User: The target is a bacterial GIY-YIG domain-containing protein.

Target sequence: MSQWFIYMVRTAKGALYTGITTDVARRFSEHQAGAPKGARSLRGKGPLELVFSVETADRATASKLEWQIKQWPRRQKEALIRGDVILPVSSRDAGV

Starting antibody Fv: VH: QVQLQESGPGLVKPSETLSLTCTVSGFSVSRYGWHWVRQAPGKGLEWLGVIDGGGLTEYNTPFTSRLTISVDTSKNQFSLKLSSVTAADTAVYYCARLYQQALDHWGQGTLVTVSS VL: EIVLTQSPDFQSVTPKEKVTITCRASQSVSLNLHWYQQKPDQSPKLLIKHASTLHSGIPSRFSGSGSGTDFTLTINSLEAEDAATYYCQQTNRYPLTFGQGTKLEIK

Co-folded model of the target and the binder:
């Protein structure tokens, strides 16, 4: 089973980008390199910084959280980065 | 400076709803996760749940059907309601702030006794 | 749910001795393990965050170590005021959970 992660990248000007992936290091490297695999919204916005990542239970959880986080005000995203809130990545007690 | 203070009735009858409020001073409730933790007499700490400034709530599994945590930003407070209480819900109830993943500030605690 | 199991449940100790308390998680919590002290009739007090980072104002005789599933709280040269119950807590996943507690008493 692939492990899914949700992550955040900060641009040189301080904007935040949220994404999901199975490999945070690879995806971040793609963003740093730019075209063709880096996100269009991040191109030319370097230097980039990976400021948050966490494993989620599955792809569906990662996608749901990505959608929710993208709608958050900047203050809430910064709180997540600082550890002042905790993202609900799974509530299951039993194995999958 | 951050201060948290629990308030509410110290005695609740069985089957009724336990209701507590935590008043926060020093920081906006919109900035952090705000937690409820309880401790039955002579027992350990039990995490109940959280609300954050974005309205996210998470409840400990045994309480998902009975517990509601809410926030009132205009009063800088967050609250707990626990329905259908029994003697097993007798405990000291604490509110606490999450800061850098740890609960760094706690209220003084308030004892709630469930008794007829 | 991640279960945290502390050891021992109770320990009677002599002042100036080294005390070690362990916390074992049922699954990895990475470094998201924190330690609290609770004296009788008081609120819990944060001692150590992220396994090993001493919280502001906490005496240096307290230290923490570990990662993943096995964690240790150490009190070097125990003081009388360290008589308390100690709890570990994980913040890796909801629900957040505490260990069952370790009570230290002074001989």
């Amino acid at each position: 089973m692939s492990q899914w992660f949700i992550y955040m990248v900060r641009t040189a000007k301080g904007a935040l980008y949220t994404g999901i992936t199975t490999d945070v290091a690879r995806r971040f490297s793609e963003h740093q390199a730019g075209a063709p695999k880096g996100a269009r919204s991040l191109r030319g916005k370097g230097p980039l910084e990976l400021v948050f990542s966490v494993e989620t239970a599955d792809r569906a959880t990662a996608s749901k959280l990505e959608w929710q986080i993208k709608q958050w005000p900047r203050r809430q995203k910064e709180a997540l980065i600082r550890g002042d809130v905790i993202l609900p990545v799974s509530s299951r007690d039993a194995g999958v | 400076q951050v201060q948290l203070q629990e308030s509410g009735p110290g005695l609740v009858k069985p089957s009724e709803t336990l209701s507590l409020t935590c008043t926060v001073s020093g920081f906006s409730v919109s900035r952090y996760g705000w937690h409820w933790v309880r401790q039955a007499p002579g027992k350990g700490l039990e995490w109940l749940g959280v609300i954050d400034g974005g309205g996210l709530t998470e409840y400990n599994t045994p309480f998902t059907s009975r517990l509601t945590i809410s926030v009132d930003t205009s009063k800088n407070q967050f609250s707990l309601k626990l329905s259908s209480v029994t003697a097993a819900d007798t405990a000291v109830y604490y509110c606490a702030r999450l800061y850098q993943q740890a609960l760094d500030h706690w209220g003084q605690g308030t004892l709630v006794t469930v008794s007829s | 749910e991640i279960v945290l199991t502390q050891s021992p449940d109770f320990q009677s100790v002599t002042p100036k001795e080294k005390v070690t308390i362990t916390c074992r998680a049922s699954q990895s919590v990475s470094l998201n393990l924190h330690w609290y002290q609770q004296k009788p009739d008081q609120s819990p007090k944060l001692l150590i965050k992220h396994a090993s980072t001493l919280h502001s104002g906490i005496p240096s005789r307290f230290s923490g170590s570990g990662s993943g599933t096995d964690f240790t709280l150490t009190i070097n040269s125990l003081e009388a005021e360290d008589a308390a119950t100690y709890y570990c807590q994980q913040t890796n996943r909801y629900p957040l959970t505490f260990g069952q507690g370790t009570k230290l008493e002074i001989k």

All structures and changes in binding here are computed predictions, not measurements.

With each chain numbered sequentially, H: and L: marking the heavy and light chains, and target residues unprefixed, what do H:R31->I and H:Q101->E do together?

Reply: H:R31 in CDR-H1 lies near the similarly charged R82, while H:Q101 in CDR-H3 rests against G83 and shares a backbone hydrogen bond with it. Computed binding goes up, and this mutant becomes the reference. H:I31 grazes Q76, A79, R82 and V85, H:E101 keeps the G83 contacts, and L:L96 loses contact with I86. Relief of charge repulsion is a plausible cause, though neither mutation is tested alone.

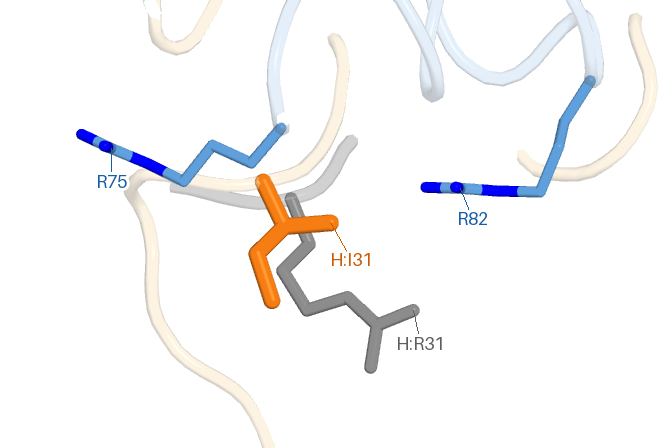
H:R31->I is shown with R75 and R82, the old side chain in gray, the new one in orange and target residues in blue. The close-ups each come from a single predicted structure, whose polar contacts are dashed; the text counts only contacts that most of the models share.

User: What about H:S30->D?

Reply: H:S30, also in CDR-H1, only brushes the helix residues R75 and Q76. Computed binding is about the same, so the reference stays. Aspartate makes the same faint contacts, apparently without forming a useful salt bridge to R75.

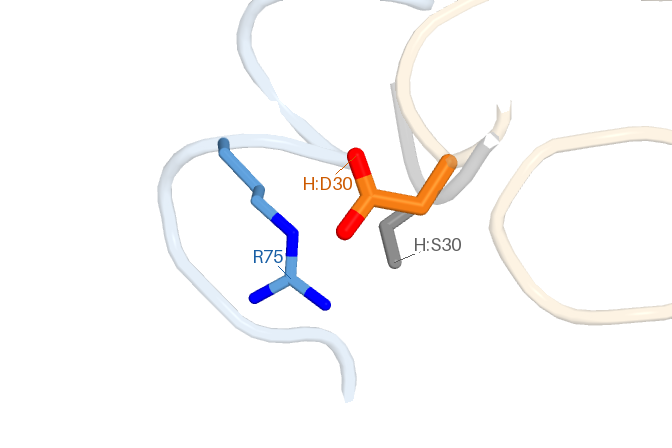
H:S30->D is shown with R75.

User: How does H:Y99->P fare?

Reply: H:Y99 in CDR-H3 lightly touches G83 and D84. Computed binding goes down sharply, and the tyrosine is kept. The mutant cannot be placed reliably on the target. Proline restricts the backbone and may distort the loop that hydrogen-bonds to G83 and D84.

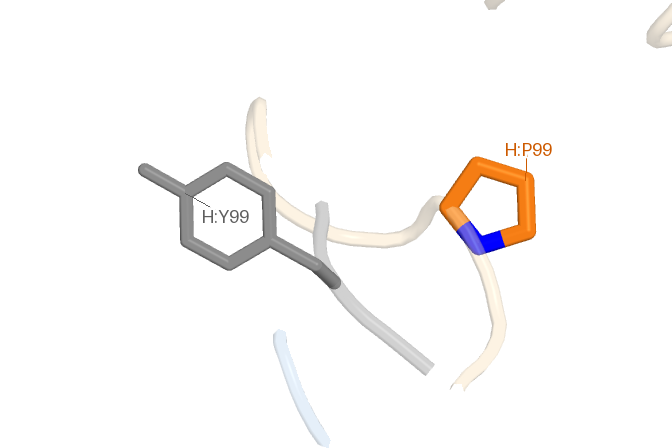
H:Y99->P is shown with the old binder laid onto the new pose.

User: What happens with H:S30->I plus H:G55->Y?

Reply: H:S30 skims R75 and Q76, and H:G55 in CDR-H2 has no consistent target contact. Computed binding goes up, and both mutations join the reference. H:I30 packs against R75, and H:Y55 against W72, P73 and Q76. H:L56 gains contact with W72 and V85, although a backbone hydrogen bond from H:G54 to Q76 disappears. The larger side chains probably bury more surface, but their separate shares are unknown.

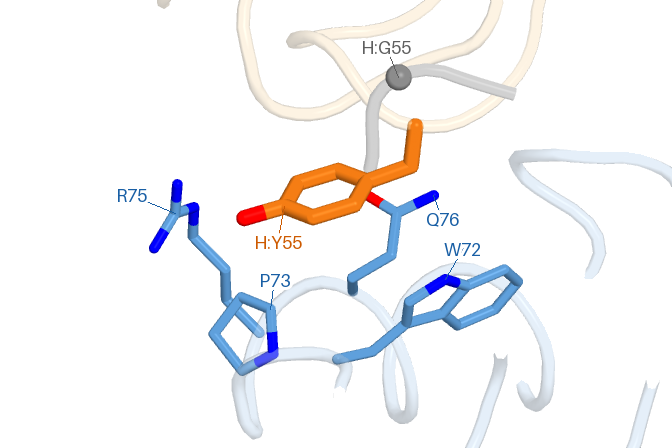
H:G55->Y is shown with W72, P73, R75 and Q76.

User: And H:L98->W?

Reply: H:L98 in CDR-H3 sits against the loop residues D84, V85 and I86. With tryptophan, computed binding goes down a long way, so leucine stays. No dependable pose emerges. The indole ring may be too bulky for this spot.

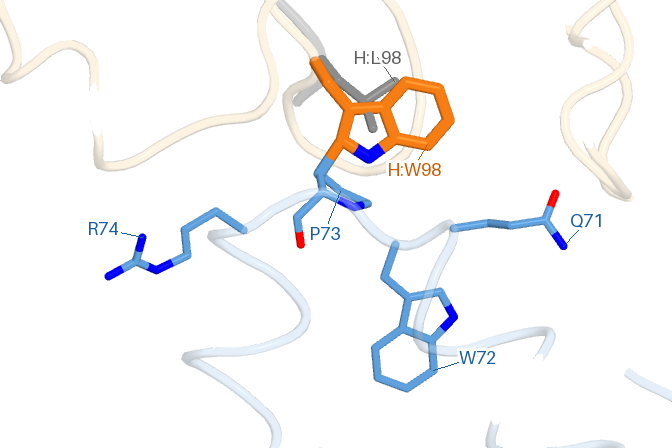
H:L98->W is shown with Q71, W72, P73 and R74, the old binder laid onto the new pose.

User: What do H:L98->N and L:T91->W do together?

Reply: H:L98 covers D84 through I86, and L:T91 in CDR-L3 also meets I86. Computed binding goes down steeply, leaving the reference unchanged. The pose is too uncertain to give contacts. Lost hydrophobic packing, crowding around I86 or both could be responsible.

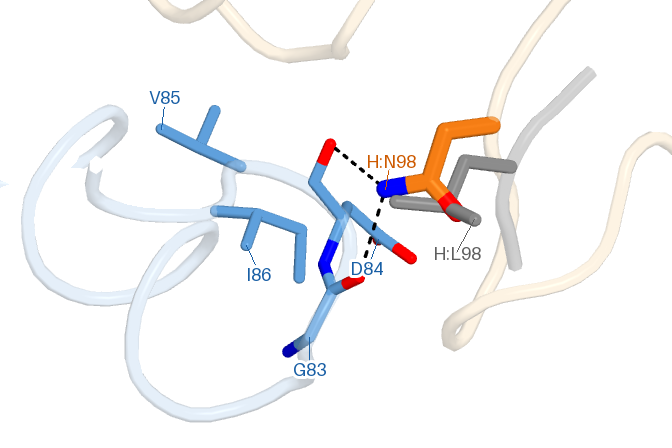
H:L98->N is shown with G83, D84, V85 and I86.

User: How about H:L98->N with H:Q100->Y?

Reply: Alongside the packing of H:L98, H:Q100 makes backbone hydrogen bonds with G83 and D84. Computed binding again goes far down, and neither mutation is kept. There is no trustworthy pose to inspect. The shared asparagine is a suspect, but these pairs do not isolate it.

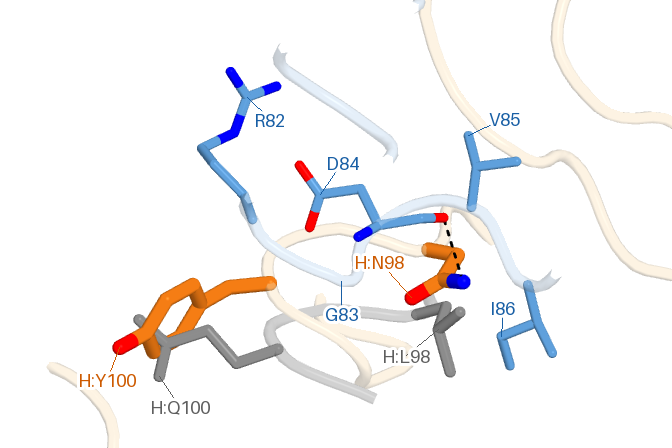
H:L98->N and H:Q100->Y are shown with target residues R82 through I86.

User: What does H:E58->V do?

Reply: H:E58 in CDR-H2 lies against P88. Computed binding goes up, making this mutant the reference. H:V58 touches both P88 and D93, and L:R93 gains a hydrogen bond to the backbone of E55. Valine probably suits the nonpolar proline ring, and it also removes a negative charge near the acidic D93.

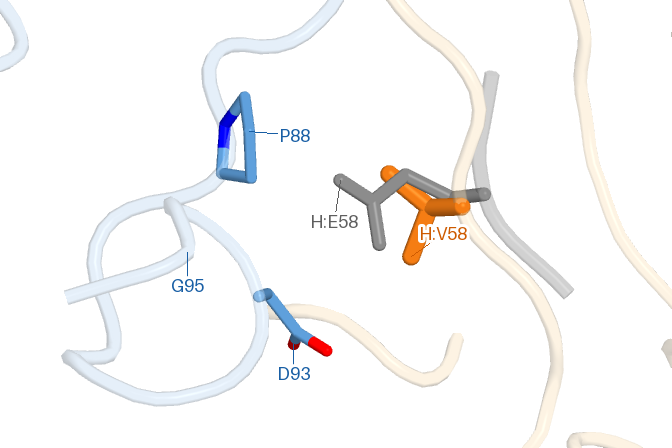
H:E58->V is shown with P88, D93 and G95.

User: What about H:L98->N alone?

Reply: The leucine contacts D84, V85 and I86. Computed binding goes down heavily with this mutation by itself, so the reference holds. H:N98 hydrogen-bonds to the backbone of G83 and D84 and still touches D84, but no longer packs against V85 or I86. The bonds from H:Q100 to G83 and from L:R93 to E55 also vanish. New polar contacts seem unable to replace leucine's hydrophobic fit.

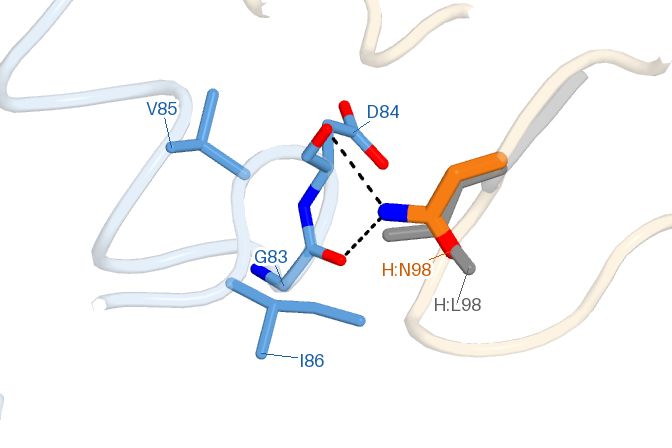
H:L98->N is shown with target residues G83 through I86.

User: How do H:V58->L and L:T91->Q fare?

Reply: H:V58 meets P88 and D93, and L:T91 meets I86. Computed binding goes down greatly, and both mutations are set aside. H:L58 retains only P88, L:Q91 has no stable contact, and L:R93 lets go of E55 and V89. Compact, beta-branched side chains may fit better here, though either mutation could account for the drop.

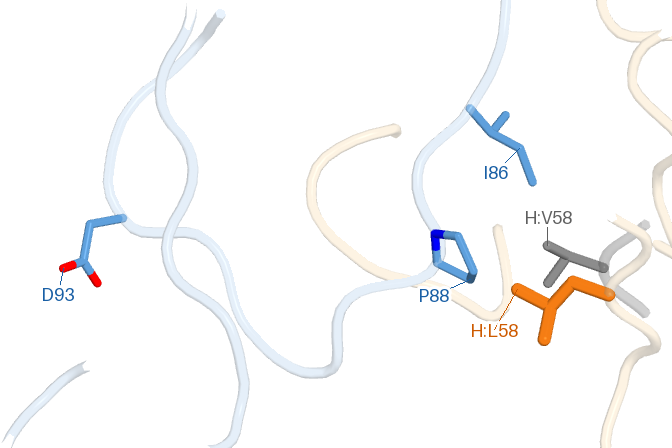
H:V58->L is shown with I86, P88 and D93.

User: What happens with H:Y59->G and L:Y94->H?

Reply: H:Y59 in CDR-H2 has no lasting target contact. L:Y94 in CDR-L3 hydrogen-bonds to the I86 backbone and lies across I86, L87 and P88. Computed binding goes down sharply, so both tyrosines remain. L:H94 keeps the hydrogen bond but loses L87, H:G59 just reaches A94, and H:Q100 loses its bond to G83. The smaller ring may cover too little, or glycine may loosen CDR-H2.

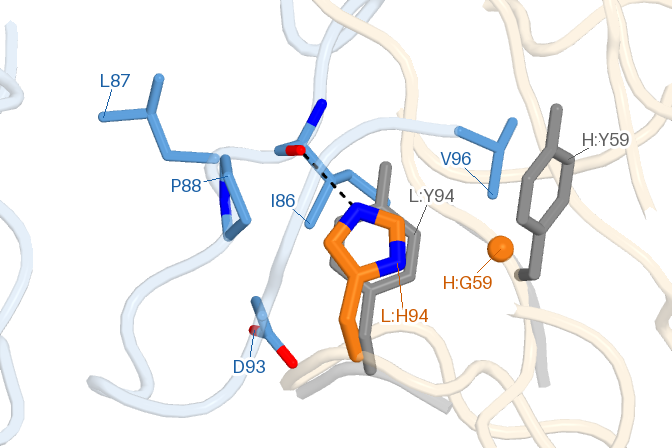
L:Y94->H and H:Y59->G are shown with I86, L87, P88, D93 and V96.

User: And H:L98->Y with L:Y94->A?

Reply: Between them, the original residues cover D84 through P88. Computed binding goes down by a wide margin, and the reference stands. H:Y98 touches D84 and I86, while L:A94 only grazes I86, L87 and D93. The binder shifts, gaining a hydrogen bond from H:T64 to R92 but losing CDR-H1 contacts with R75 and D84. Added bulk at one position and lost bulk at the other may together unseat it.

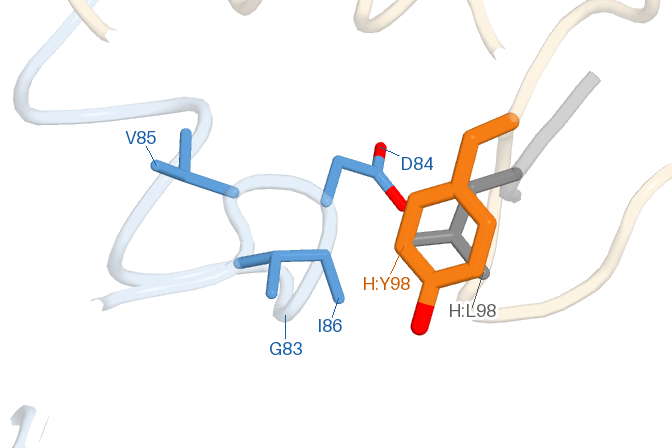
H:L98->Y is shown with G83, D84, V85 and I86.

User: What does L:Y94->D do?

Reply: The tyrosine spans I86, L87 and P88 and bonds to the I86 backbone. Computed binding goes down steeply, so the mutation is dropped. The prediction settles on no reliable pose. A short, charged side chain is probably a poor match for this nonpolar stretch.

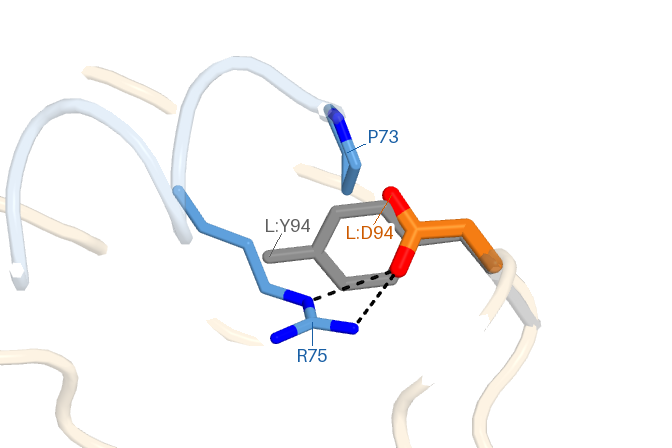
L:Y94->D is shown with P73 and R75, the old binder laid onto the new pose.

User: How about L:Y94->I?

Reply: This replaces the same ring over I86 through P88. Here too computed binding goes far down, and tyrosine stays. L:I94 packs only against I86, without the hydrogen bond, and L:T91 loses its I86 contact. Hydrophobicity alone appears insufficient without tyrosine's reach and hydrogen bonding.

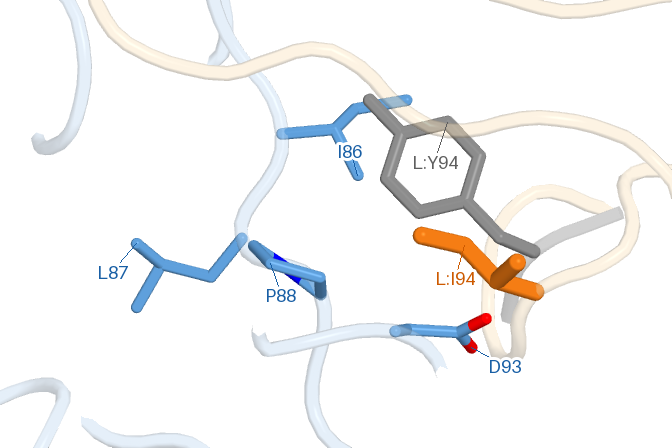
L:Y94->I is shown with I86, L87, P88 and D93.

User: What about H:Y55->F together with L:Y94->I?

Reply: H:Y55 rests on W72, P73 and Q76, and L:Y94 on I86 through P88. Computed binding goes down heavily against the reference, and neither mutation is kept. H:F55 retains P73 and Q76 but loses W72, while L:I94 again reaches only I86. Since L:Y94->I alone causes a large drop, the value of the H:Y55 hydroxyl remains unclear.

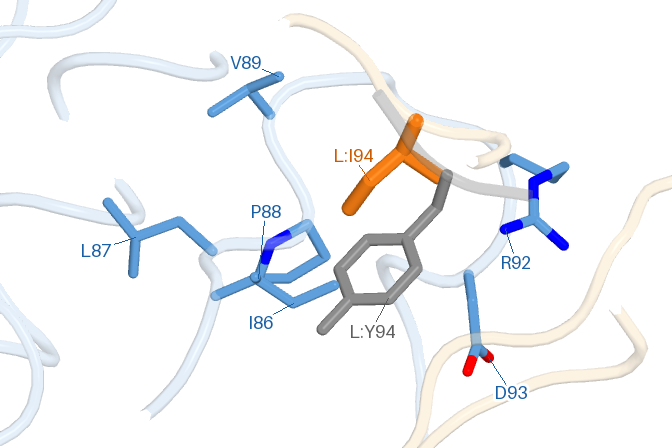
L:Y94->I is shown with I86, L87, P88, V89, R92 and D93.

User: Which design ranks highest overall?

Reply: It is the reference carrying H:S30->I, H:R31->I, H:G55->Y, H:E58->V and H:Q101->E. Its computed binding is far above that of the start, and its interface is predicted with confidence.

Its sequence is: VH: QVQLQESGPGLVKPSETLSLTCTVSGFSVIIYGWHWVRQAPGKGLEWLGVIDGGYLTVYNTPFTSRLTISVDTSKNQFSLKLSSVTAADTAVYYCARLYQEALDHWGQGTLVTVSS VL: EIVLTQSPDFQSVTPKEKVTITCRASQSVSLNLHWYQQKPDQSPKLLIKHASTLHSGIPSRFSGSGSGTDFTLTINSLEAEDAATYYCQQTNRYPLTFGQGTKLEIK

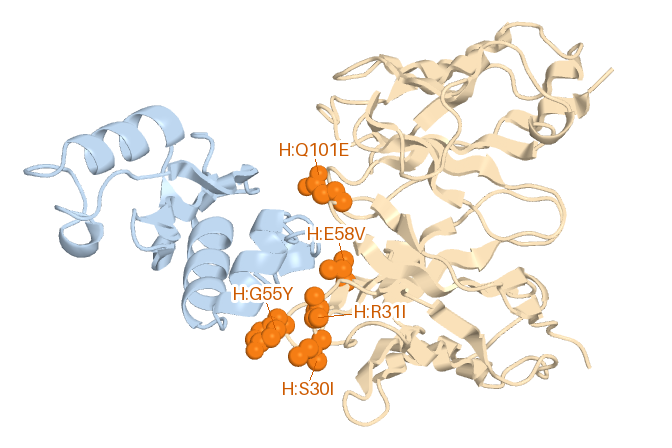
The whole final complex is shown with the target in pale blue, the binder in pale orange and side chains that differ from the start as orange spheres.

User: What does this target want from a binder?

Reply: The predictions favor a close fit along the target loop from G83 to P88. The clearest preferences are a medium-sized hydrophobic side chain at H:L98, against D84 through I86, and a hydrogen-bonding aromatic at L:Y94, across I86 through P88. H:G33, H:Q100 and H:E101 bond to the loop's backbone, while H:Y32, H:L56 and L:T91 pack around it.

At the edges, they favor a compact nonpolar residue at H:V58 beside P88 and D93. An aromatic at H:Y55, a hydrophobic H:I30 against R75 and an uncharged H:I31 near R82 also look favorable, though the evidence comes from paired mutations. H:D52, H:T61 and L:R93 add hydrogen bonds to Q76, R92 and the E55 backbone, respectively.

The predictions argue against polar or bulky replacements for H:L98, smaller or charged replacements for L:Y94, proline in place of H:Y99, and lengthening H:V58 and L:T91 together.